# Substitutions in a minibinder against an archaeal TatD family hydrolase

Target, a TatD family hydrolase from Archaea: MSKSENIPEPKKDLNFIDVHCHLPFPRPKKNDRLPPDKKQILDYFDKGGLYLITSTIDLETLKMTLKFKEDIDENYGFTCGWAPQTVTYTPKNKYNEIWNQWINYIRDNQGKYLGIGEIGLDFHHAKTLEKRNRQVEELEKIFQITKEFNKPYILHVRNPTKNEYDKKHPNHRFNQPDGATEEILRILSDYKINFKKVMFHCFSGPKEYGKILPEKGFTLSVPSSSYGFKNWRDATKDSPLDSLVTETDSYYQHPYKRGPYNTPSNVRYSIAALAYTHNITQEIVSEKTTENAINFFNLKIERN

Starting binder: MLRILRYPNPDFYSENIYSYYELLIDDDGDIEKAYLVTYDDDKDKVLKVTEIKDLDEAFEKILENGI

Structure prediction before any mutation:
């Protein structure tokens, strides 16, 4: 299934930027299937990676990343996130304390992070109107506080599948296949967020938004699973290359296997997939997506 | 010092009762303990905690489920 279209393998000696991974990631101490995170990042740079961007999702992953940067600092940056899953799974009796620590950090340390994210809406995992409204409310709070920070935003946006509607509110717009995407657009407009500073991370559709969102100025990121899986590949088939960046979402989104253990070096598979879908060379994709990432995050790359 | 990380588990129970993985990790990022927690959102109450002794299993399930 995954390689049925005979997509060319990634070329060697290209440059790339993985704009979204989750390294460092919690791990079992003796897992022979997964090299240490530091080794994977060093391999990424050795293979042509110019800059690596890791995404945090809450206060504790932020703390983990800050400690990890003591070991790897050059060309490795992070974003500060409060993911929709963080909204859902942080116990109510601890929520405000943890939130206050997180928001105070991002207010007081704006020079230390590249952007605000992963934040957004996940109507696939949040299946009731109450949970969906909680995500909207907390996302609105983030925009209200941070809209003057002049930082890029990195969005997690997951729409419901057909069977993920709230039965108590069967006709509610959040049940629609574009319900989270349309709510994001409403919120961004209401808070006057500059669409050119917004990225839809790991963009999965709906397909018509692959054209609509770039026309509005948004950046879309293409996961490495686009190499092996047609539905991921088709989401950005009609997107102009000038609006695209590449990511791995490591350790998620393996380019051609179902399951985990992706690595940042596999961002090369996103390049190969884009070259195929846009009928252009991998060299052109490498150059444009790297340029797009540098411009979106205003990256300062140390050259050795 | 141990840190607590929480990761999704797909909703299996009801609108207001859900589960998640809870990891206790050390300063090096290694998982010390893993739990599957069942929570009642309406009552703001933990209903059940099950320790997952096979840490590789917990790790693989977390990655399989996604964020």
């Amino acid at each position: 299934m995954s390689k049925s279209e005979n997509i060319p393998e990634p070329k060697k000696d290209l440059n790339f930027i993985d704009v979204h991974c989750h390294l460092p990631f919690p791990r079992p101490k003796k897992n022979d299937r997964l090299p240490p995170d530091k080794k994977q990042i060093l391999d990424y740079f050795d293979k042509g990676g110019l800059y690596l961007i890791t995404s945090t999702i809450d206060l504790e992953t932020l703390k983990m990343t800050l400690k990890f940067k003591e070991d790897i600092d050059e060309n490795y940056g992070f974003t500060c996130g409060w993911a929709p899953q963080t909204v859902t799974y942080t116990p109510k009796n601890k929520y405000n304390e943890i939130w206050n620590q997180w928001i105070n950090y991002i207010r007081d340390n704006q020079g230390k992070y590249l952007g605000i994210g992963e934040i957004g809406l996940d109507f696939h995992h949040a299946k009731t109107l109450e949970k969906r409204n909680r995500q909207v409310e907390e996302l609105e709070k983030i925009f209200q506080i941070t809209k003057e920070f002049n930082k890029p935003y990195i969005l997690h946006v997951r729409n419901p599948t057909k069977n993920e509607y709230d039965k108590k509110h069967p006709n509610h717009r959040f049940n629609q296949p574009d319900g989270a995407t349309e709510e994001i657009l409403r919120i961004l407009s209401d808070y006057k967020i500059n669409f050119k500073k917004v990225m839809f991370h790991c963009f999965s559709g709906p397909k018509e938004y692959g054209k609509i969102l770039p026309e509005k100025g948004f950046t879309l990121s293409v996961p490495s699973s686009s190499y092996g899986f047609k539905n991921w590949r088709d989401a950005t088939k009609d997107s102009p290359l000038d609006s695209l960046v590449t990511e791995t979402d490591s350790y998620y989104q393996h380019p051609y296997k179902r399951g985990p253990y992706n690595t940042p070096s596999n961002v090369r598979y996103s390049i190969a997939a884009l070259a195929y879908t846009h009928n252009i060379t991998q060299e052109i994709v490498s150059e444009k997506t790297t340029e797009n990432a540098i411009n979106f995050f205003n990256l300062k790359i140390e050259r050795n | 010092m141990l840190r607590i990380l929480r990761y999704p588990n797909p909703d299996f129970y009801s609108e207001n009762i859900y589960s998640y993985y809870e990891l206790l990790i050390d300063d090096d990022g290694d998982i010390e303990k893993a739990y599957l927690v069942t929570y009642d959102d309406d009552k703001d109450k933990v209903l059940k905690v099950t320790e997952i002794k096979d840490l590789d299993e917990a790790f693989e399930k977390i990655l399989e489920n996604g964020i």

All structures and binding outcomes here are computed predictions, with no measurement behind them.

## The binder's first two strands

Trial 1 makes L23A in strand 2 of the starting binder, the initial template, and predicted binding is reduced. Leu23 rests against the target's Pro26, whereas alanine keeps no stable contact, so the larger side chain probably supplies useful nonpolar cover for the proline ring.

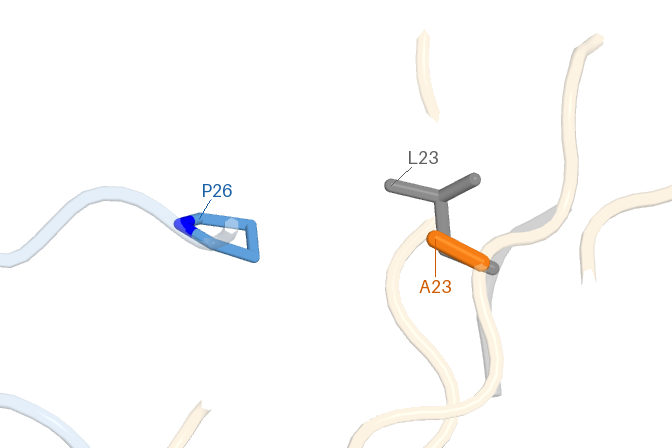
L23A, with the old side chain in gray, the new one in orange and target Pro26 in blue. Dashes in these pictures mark polar contacts in a single prediction; a bond that most other predictions lack is treated as absent in the text.

In trial 2, R3F in strand 1 improves predicted binding. Arg3 forms a salt bridge with the target's Glu60, while Phe3 lies against Lys63, Met64 and Lys67 of the target. Methionine and the hydrocarbon stems of lysines plausibly suit an aromatic ring, and Glu60 gains a hydrogen bond to the backbone of binder Ile4. R3F enters the template.

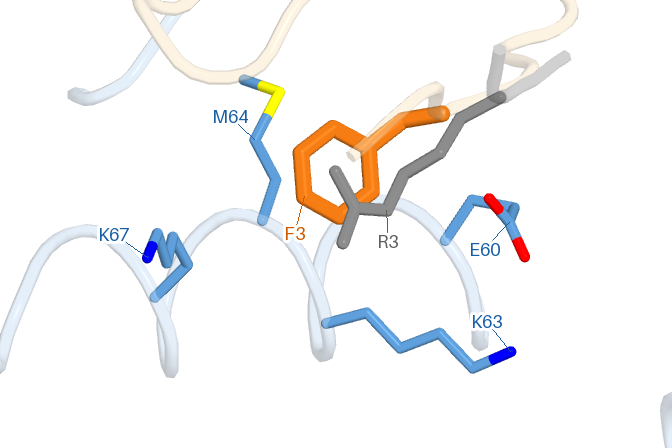
R3F with target Glu60, Lys63, Met64 and Lys67.

Trial 3 places L5F on the same strand, and predicted binding is greatly reduced. Leu5 touches the target's Pro26, Glu60 and Thr61. Phenylalanine loses Glu60, and binder Phe3 loses target Lys67, suggesting that the rigid ring fits this space poorly and disturbs the strand.

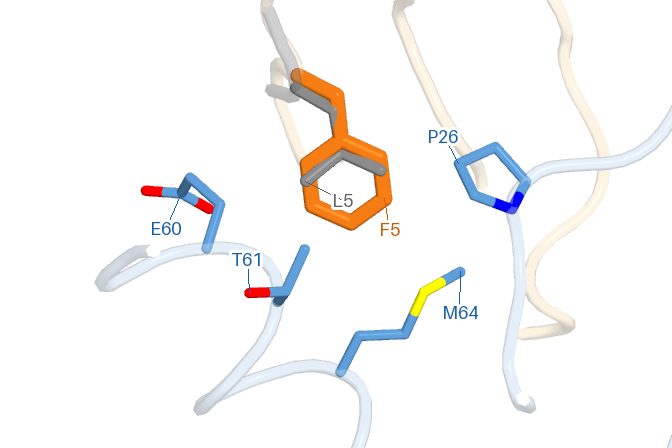
L5F with target Pro26, Glu60, Thr61 and Met64.

With Y7F/E22F/L63F in trial 4, predicted binding is sharply reduced. Binder positions 7, in strand 1, and 63, in the helix, both lose the target's Phe25 while keeping their other partners. Position 22 has no lasting contact in either form. Poorer enclosure of Phe25 is a likely cause, but no single substitution can be blamed.

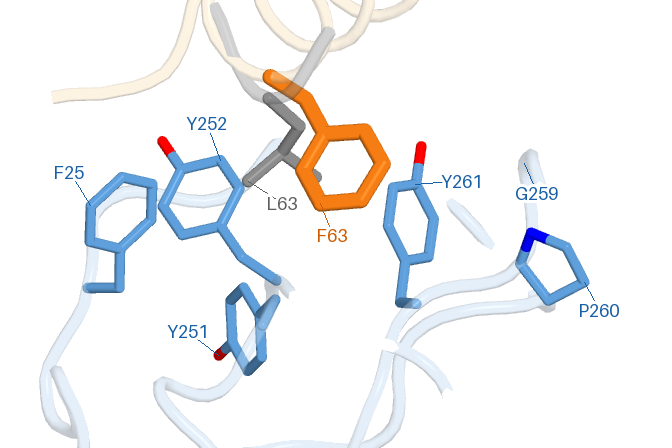
L63F with target Phe25, Tyr251, Tyr252 and Tyr261.

Trial 5, L23W, greatly reduces predicted binding. Tryptophan keeps the target's Pro26 and adds Phe25, but binder strand 1 loses contacts with target Glu60 and Lys67. Together with the alanine result, this suggests that position 23 needs enough bulk to reach Pro26 without displacing its neighbours.

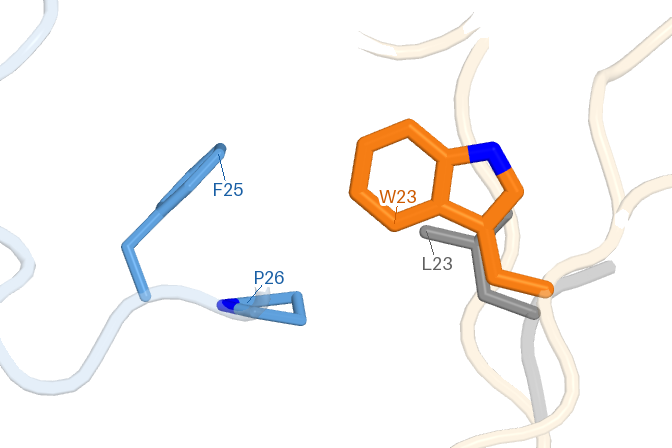
L23W with target Phe25 and Pro26.

## The loops, helix and adjoining strands

Trial 6 introduces D30Y in the loop after strand 2, and predicted binding is improved. Asp30 touches only the target's Lys29, whereas tyrosine extends along Arg27, Pro28 and Lys29. The broad ring appears to cover this target loop well enough to outweigh a lost salt bridge between binder Asp26 and target Lys29. The template now carries R3F/D30Y.

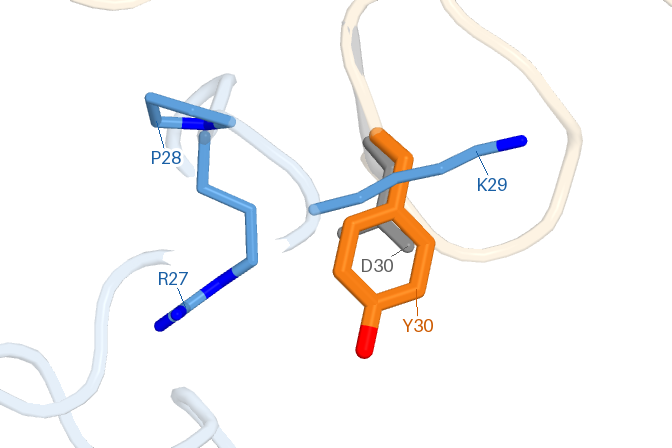
D30Y with target Arg27, Pro28 and Lys29.

The loop substitution S14D, in trial 7, leaves predicted binding essentially unchanged. Neither serine nor aspartate holds a contact with the target, and the template stays as it is.

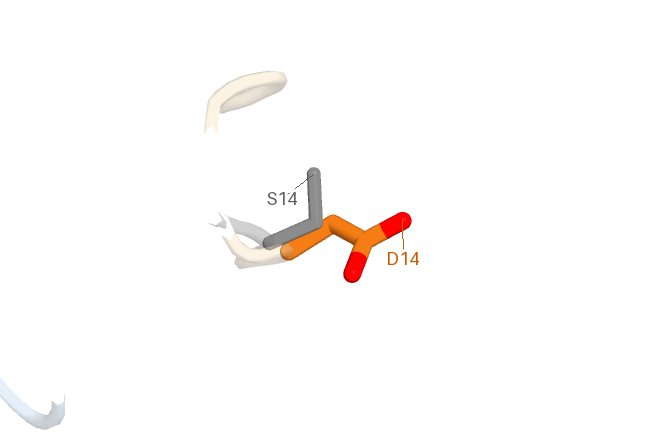
S14D, with no target residue near enough to draw.

Trial 8 combines Y7N/D41V/F59Y, and predicted binding is greatly reduced. Binder Asn7 loses the target's Phe25 and Pro26, and Val41 cannot keep the salt bridge to target Lys131. In the binder's helix, Tyr59 retains target Pro26, Arg27 and Pro28 but loses Phe25, Leu34, Tyr251 and Tyr261. Its hydroxyl may be hard to accommodate among these largely nonpolar groups, although any of the three substitutions could contribute.

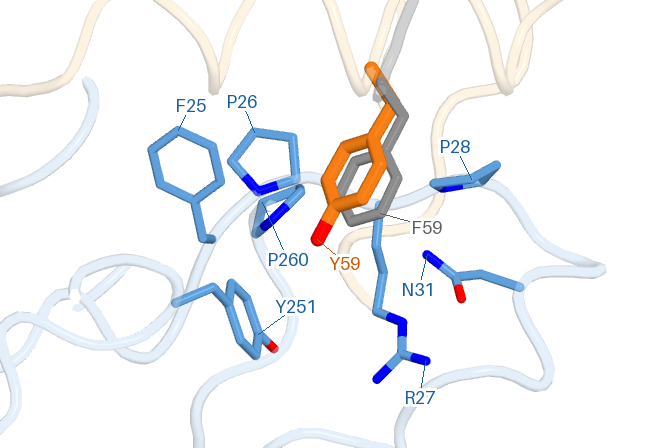
F59Y with target Phe25, Pro26, Arg27, Pro28 and Tyr251.

In trial 9, I4T/S14D/I25V improves predicted binding. Binder Thr4 preserves the backbone hydrogen bond to target Glu60, and Asp14 remains out of contact. In strand 2, Val25 keeps the target's Pro26 and adds Met64, while binder Tyr13 gains target Tyr89. Since S14D alone makes little difference, the benefit probably involves position 4, position 25 or both, perhaps through a closer fit of the strands. All three substitutions join the template.

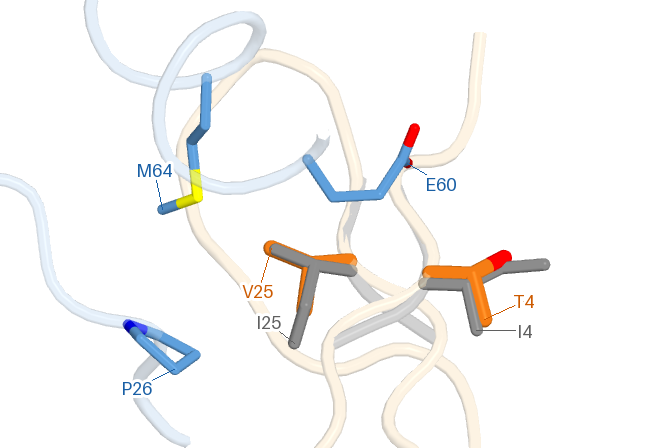
I25V and I4T with target Pro26, Glu60 and Met64.

Trial 10 makes E60L in the binder's helix, with predicted binding about the same. Leucine still leans on the target's Tyr261 but lacks the hydrogen bond that glutamate makes to it, so that bond appears dispensable. The template keeps glutamate.

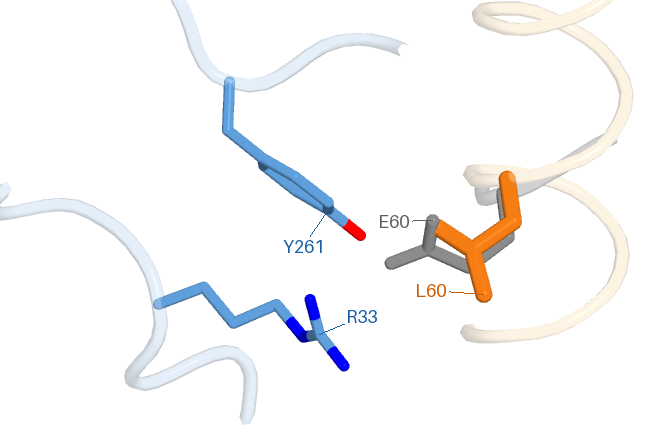
Binder substitution E60L with target Arg33 and Tyr261.

## Around the target's Tyr89 and Phe25

For Y7H/Y18K/S19T, in trial 11, predicted binding is reduced. Binder Lys18 adds hydrogen bonds to the backbone of target Thr88 and Thr90, and position 19 still only grazes target Tyr89. However, His7 loses the target's Phe25 and Pro26, and binder Phe3 shifts away from target Lys63 and Lys67. The new polar contacts apparently do not offset these losses, though the substitutions are not tested separately.

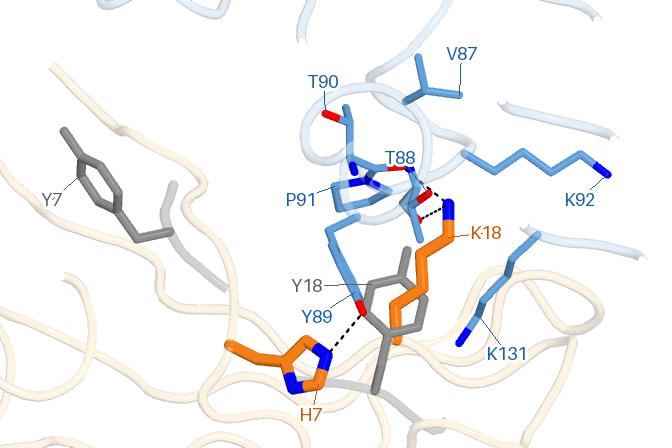
Y18K and Y7H with target Thr88, Tyr89, Thr90 and neighbouring residues.

Trial 12, P8T/D26T/I31V, reduces predicted binding. Binder Thr8 keeps the target's Tyr89 but exchanges Gln85 for His125. Thr26 gives up a marginal contact with target Lys29, while Val31 retains the contacts of isoleucine, including the backbone hydrogen bond to target Arg27. Binder Tyr13 also loses target Tyr89 and Lys131. One possibility is that proline helps to position the loop that follows it.

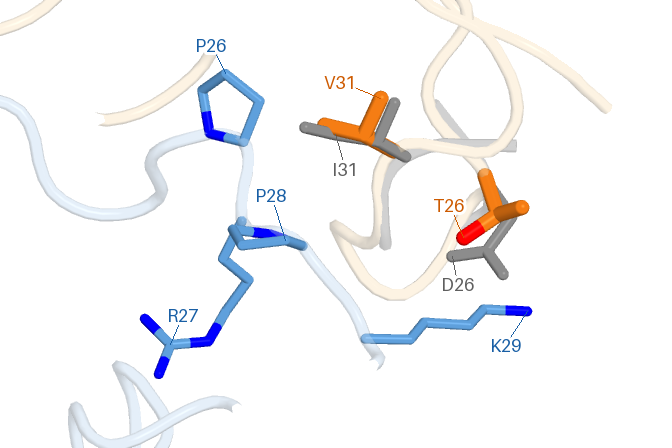
I31V and D26T with target Pro26, Arg27, Pro28 and Lys29.

Trial 13 applies P8S/P10S/F59L, and predicted binding is reduced. Binder Ser8 leaves the target's Gln85 and Tyr89 for His125, and position 10 stays at the margin of the interface. Leu59 holds target Phe25, Pro28 and Tyr261 but no longer reaches Pro26, Arg27, Leu34 or Tyr251. Both the smaller side chain and the flexibility from removing two prolines could matter.

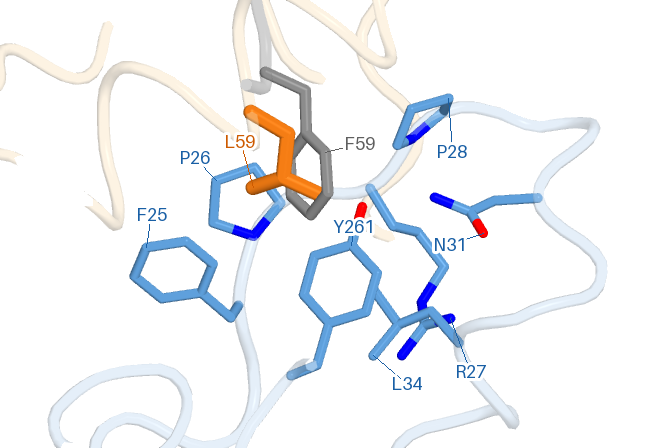
F59L with target Phe25, Pro26, Arg27, Pro28, Leu34 and Tyr261.

After the loop substitution Y13M in trial 14, predicted binding is effectively unchanged. Tyr13 lies against the target's Thr88, Tyr89 and Lys131, and methionine maintains none of these contacts. They therefore seem to add little, and their loss is unlikely to explain trial 12. The template retains tyrosine.

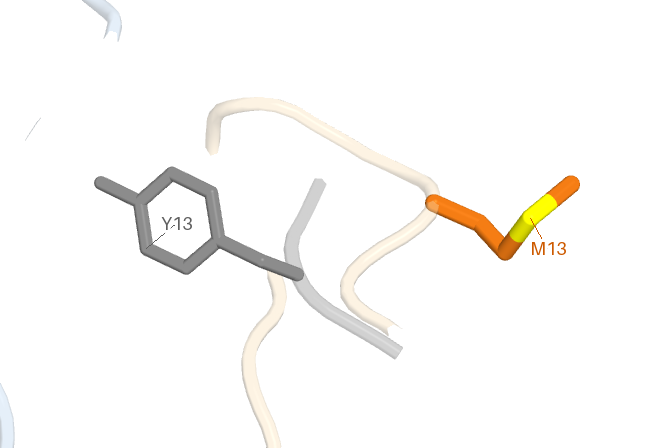
Y13M, with the old binder overlaid on the new pose and no target residue near enough to draw.

In trial 15, E15A in the same loop leaves predicted binding about the same. A salt bridge to the target's Lys168 gives way to a faint contact with Lys131. The ion pair may be worth little because water competes for both charges. The substitution is not carried forward.

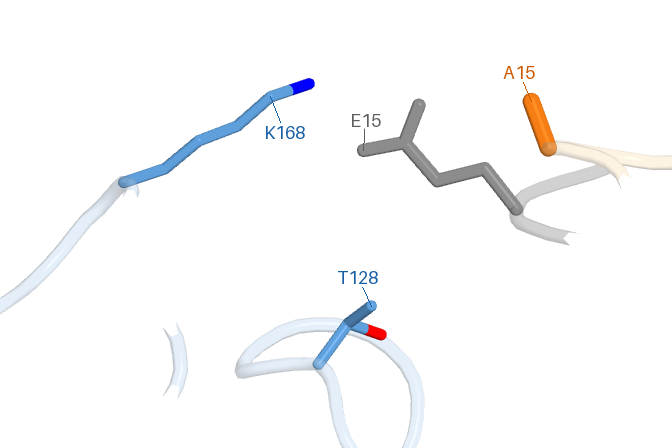
E15A with target Thr128 and Lys168.

Trial 16 combines L23G/F59M/I62L, and predicted binding is strongly reduced. Binder Gly23 loses the target's Pro26, and Met59 keeps only target Arg27 and Pro28. Leu62 makes firmer contact with target Phe25, apparently without compensating. The result fits the earlier losses seen with changes at positions 23 and 59, and glycine may also destabilize strand 2.

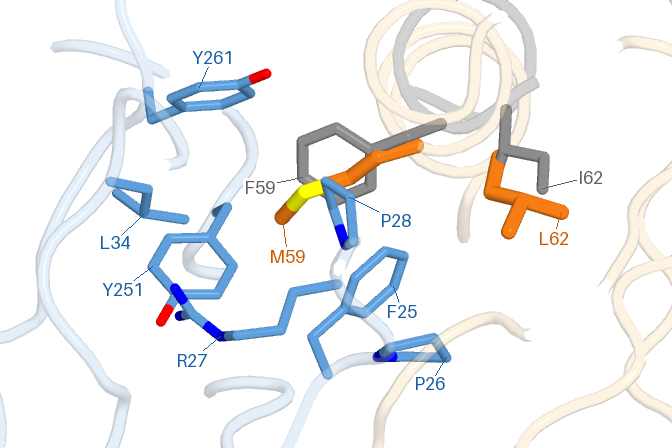
F59M and I62L with target Phe25, Pro26, Arg27, Pro28, Leu34, Tyr251 and Tyr261.

## The whole interface

The best design is the template from trial 9, carrying R3F/I4T/S14D/I25V/D30Y. Its predicted binding is greatly improved over the start, and its interface is modelled with confidence.

Final binder: MLFTLRYPNPDFYDENIYSYYELLVDDDGYIEKAYLVTYDDDKDKVLKVTEIKDLDEAFEKILENGI

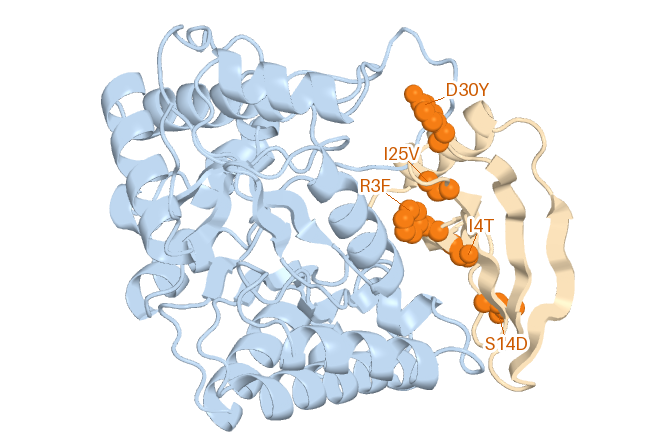
The final complex, with the target in pale blue, the binder in pale orange and side chains that differ from the start as orange spheres.

The predictions favor a binder that wraps the target loop from Phe25 to Lys29 in closely fitting, largely nonpolar side chains. Binder Leu5, Tyr7, Leu23 and Val25 gather around target Pro26, an aromatic residue at position 30 covers the loop, and Gly29 and Ile31 form backbone hydrogen bonds with target Arg27. From the helix, Phe59 and Leu63 link the target's Phe25 with its Tyr251 and Tyr261. An aromatic ring at position 3, against the target helix around Met64, is preferred to a salt-bridging arginine.

The predictions disfavor a ring at binder position 5 and a much smaller or larger residue than leucine at 23. They also support keeping Tyr7, Pro8, Phe59 and Leu63, although that evidence comes only from combined substitutions. Binder positions 13, 14, 15 and 60 tolerate the replacements tried, which suggests that nonpolar fit around the target's Phe25, Pro26 and Met64 matters more to predicted binding than outlying salt bridges and hydrogen bonds.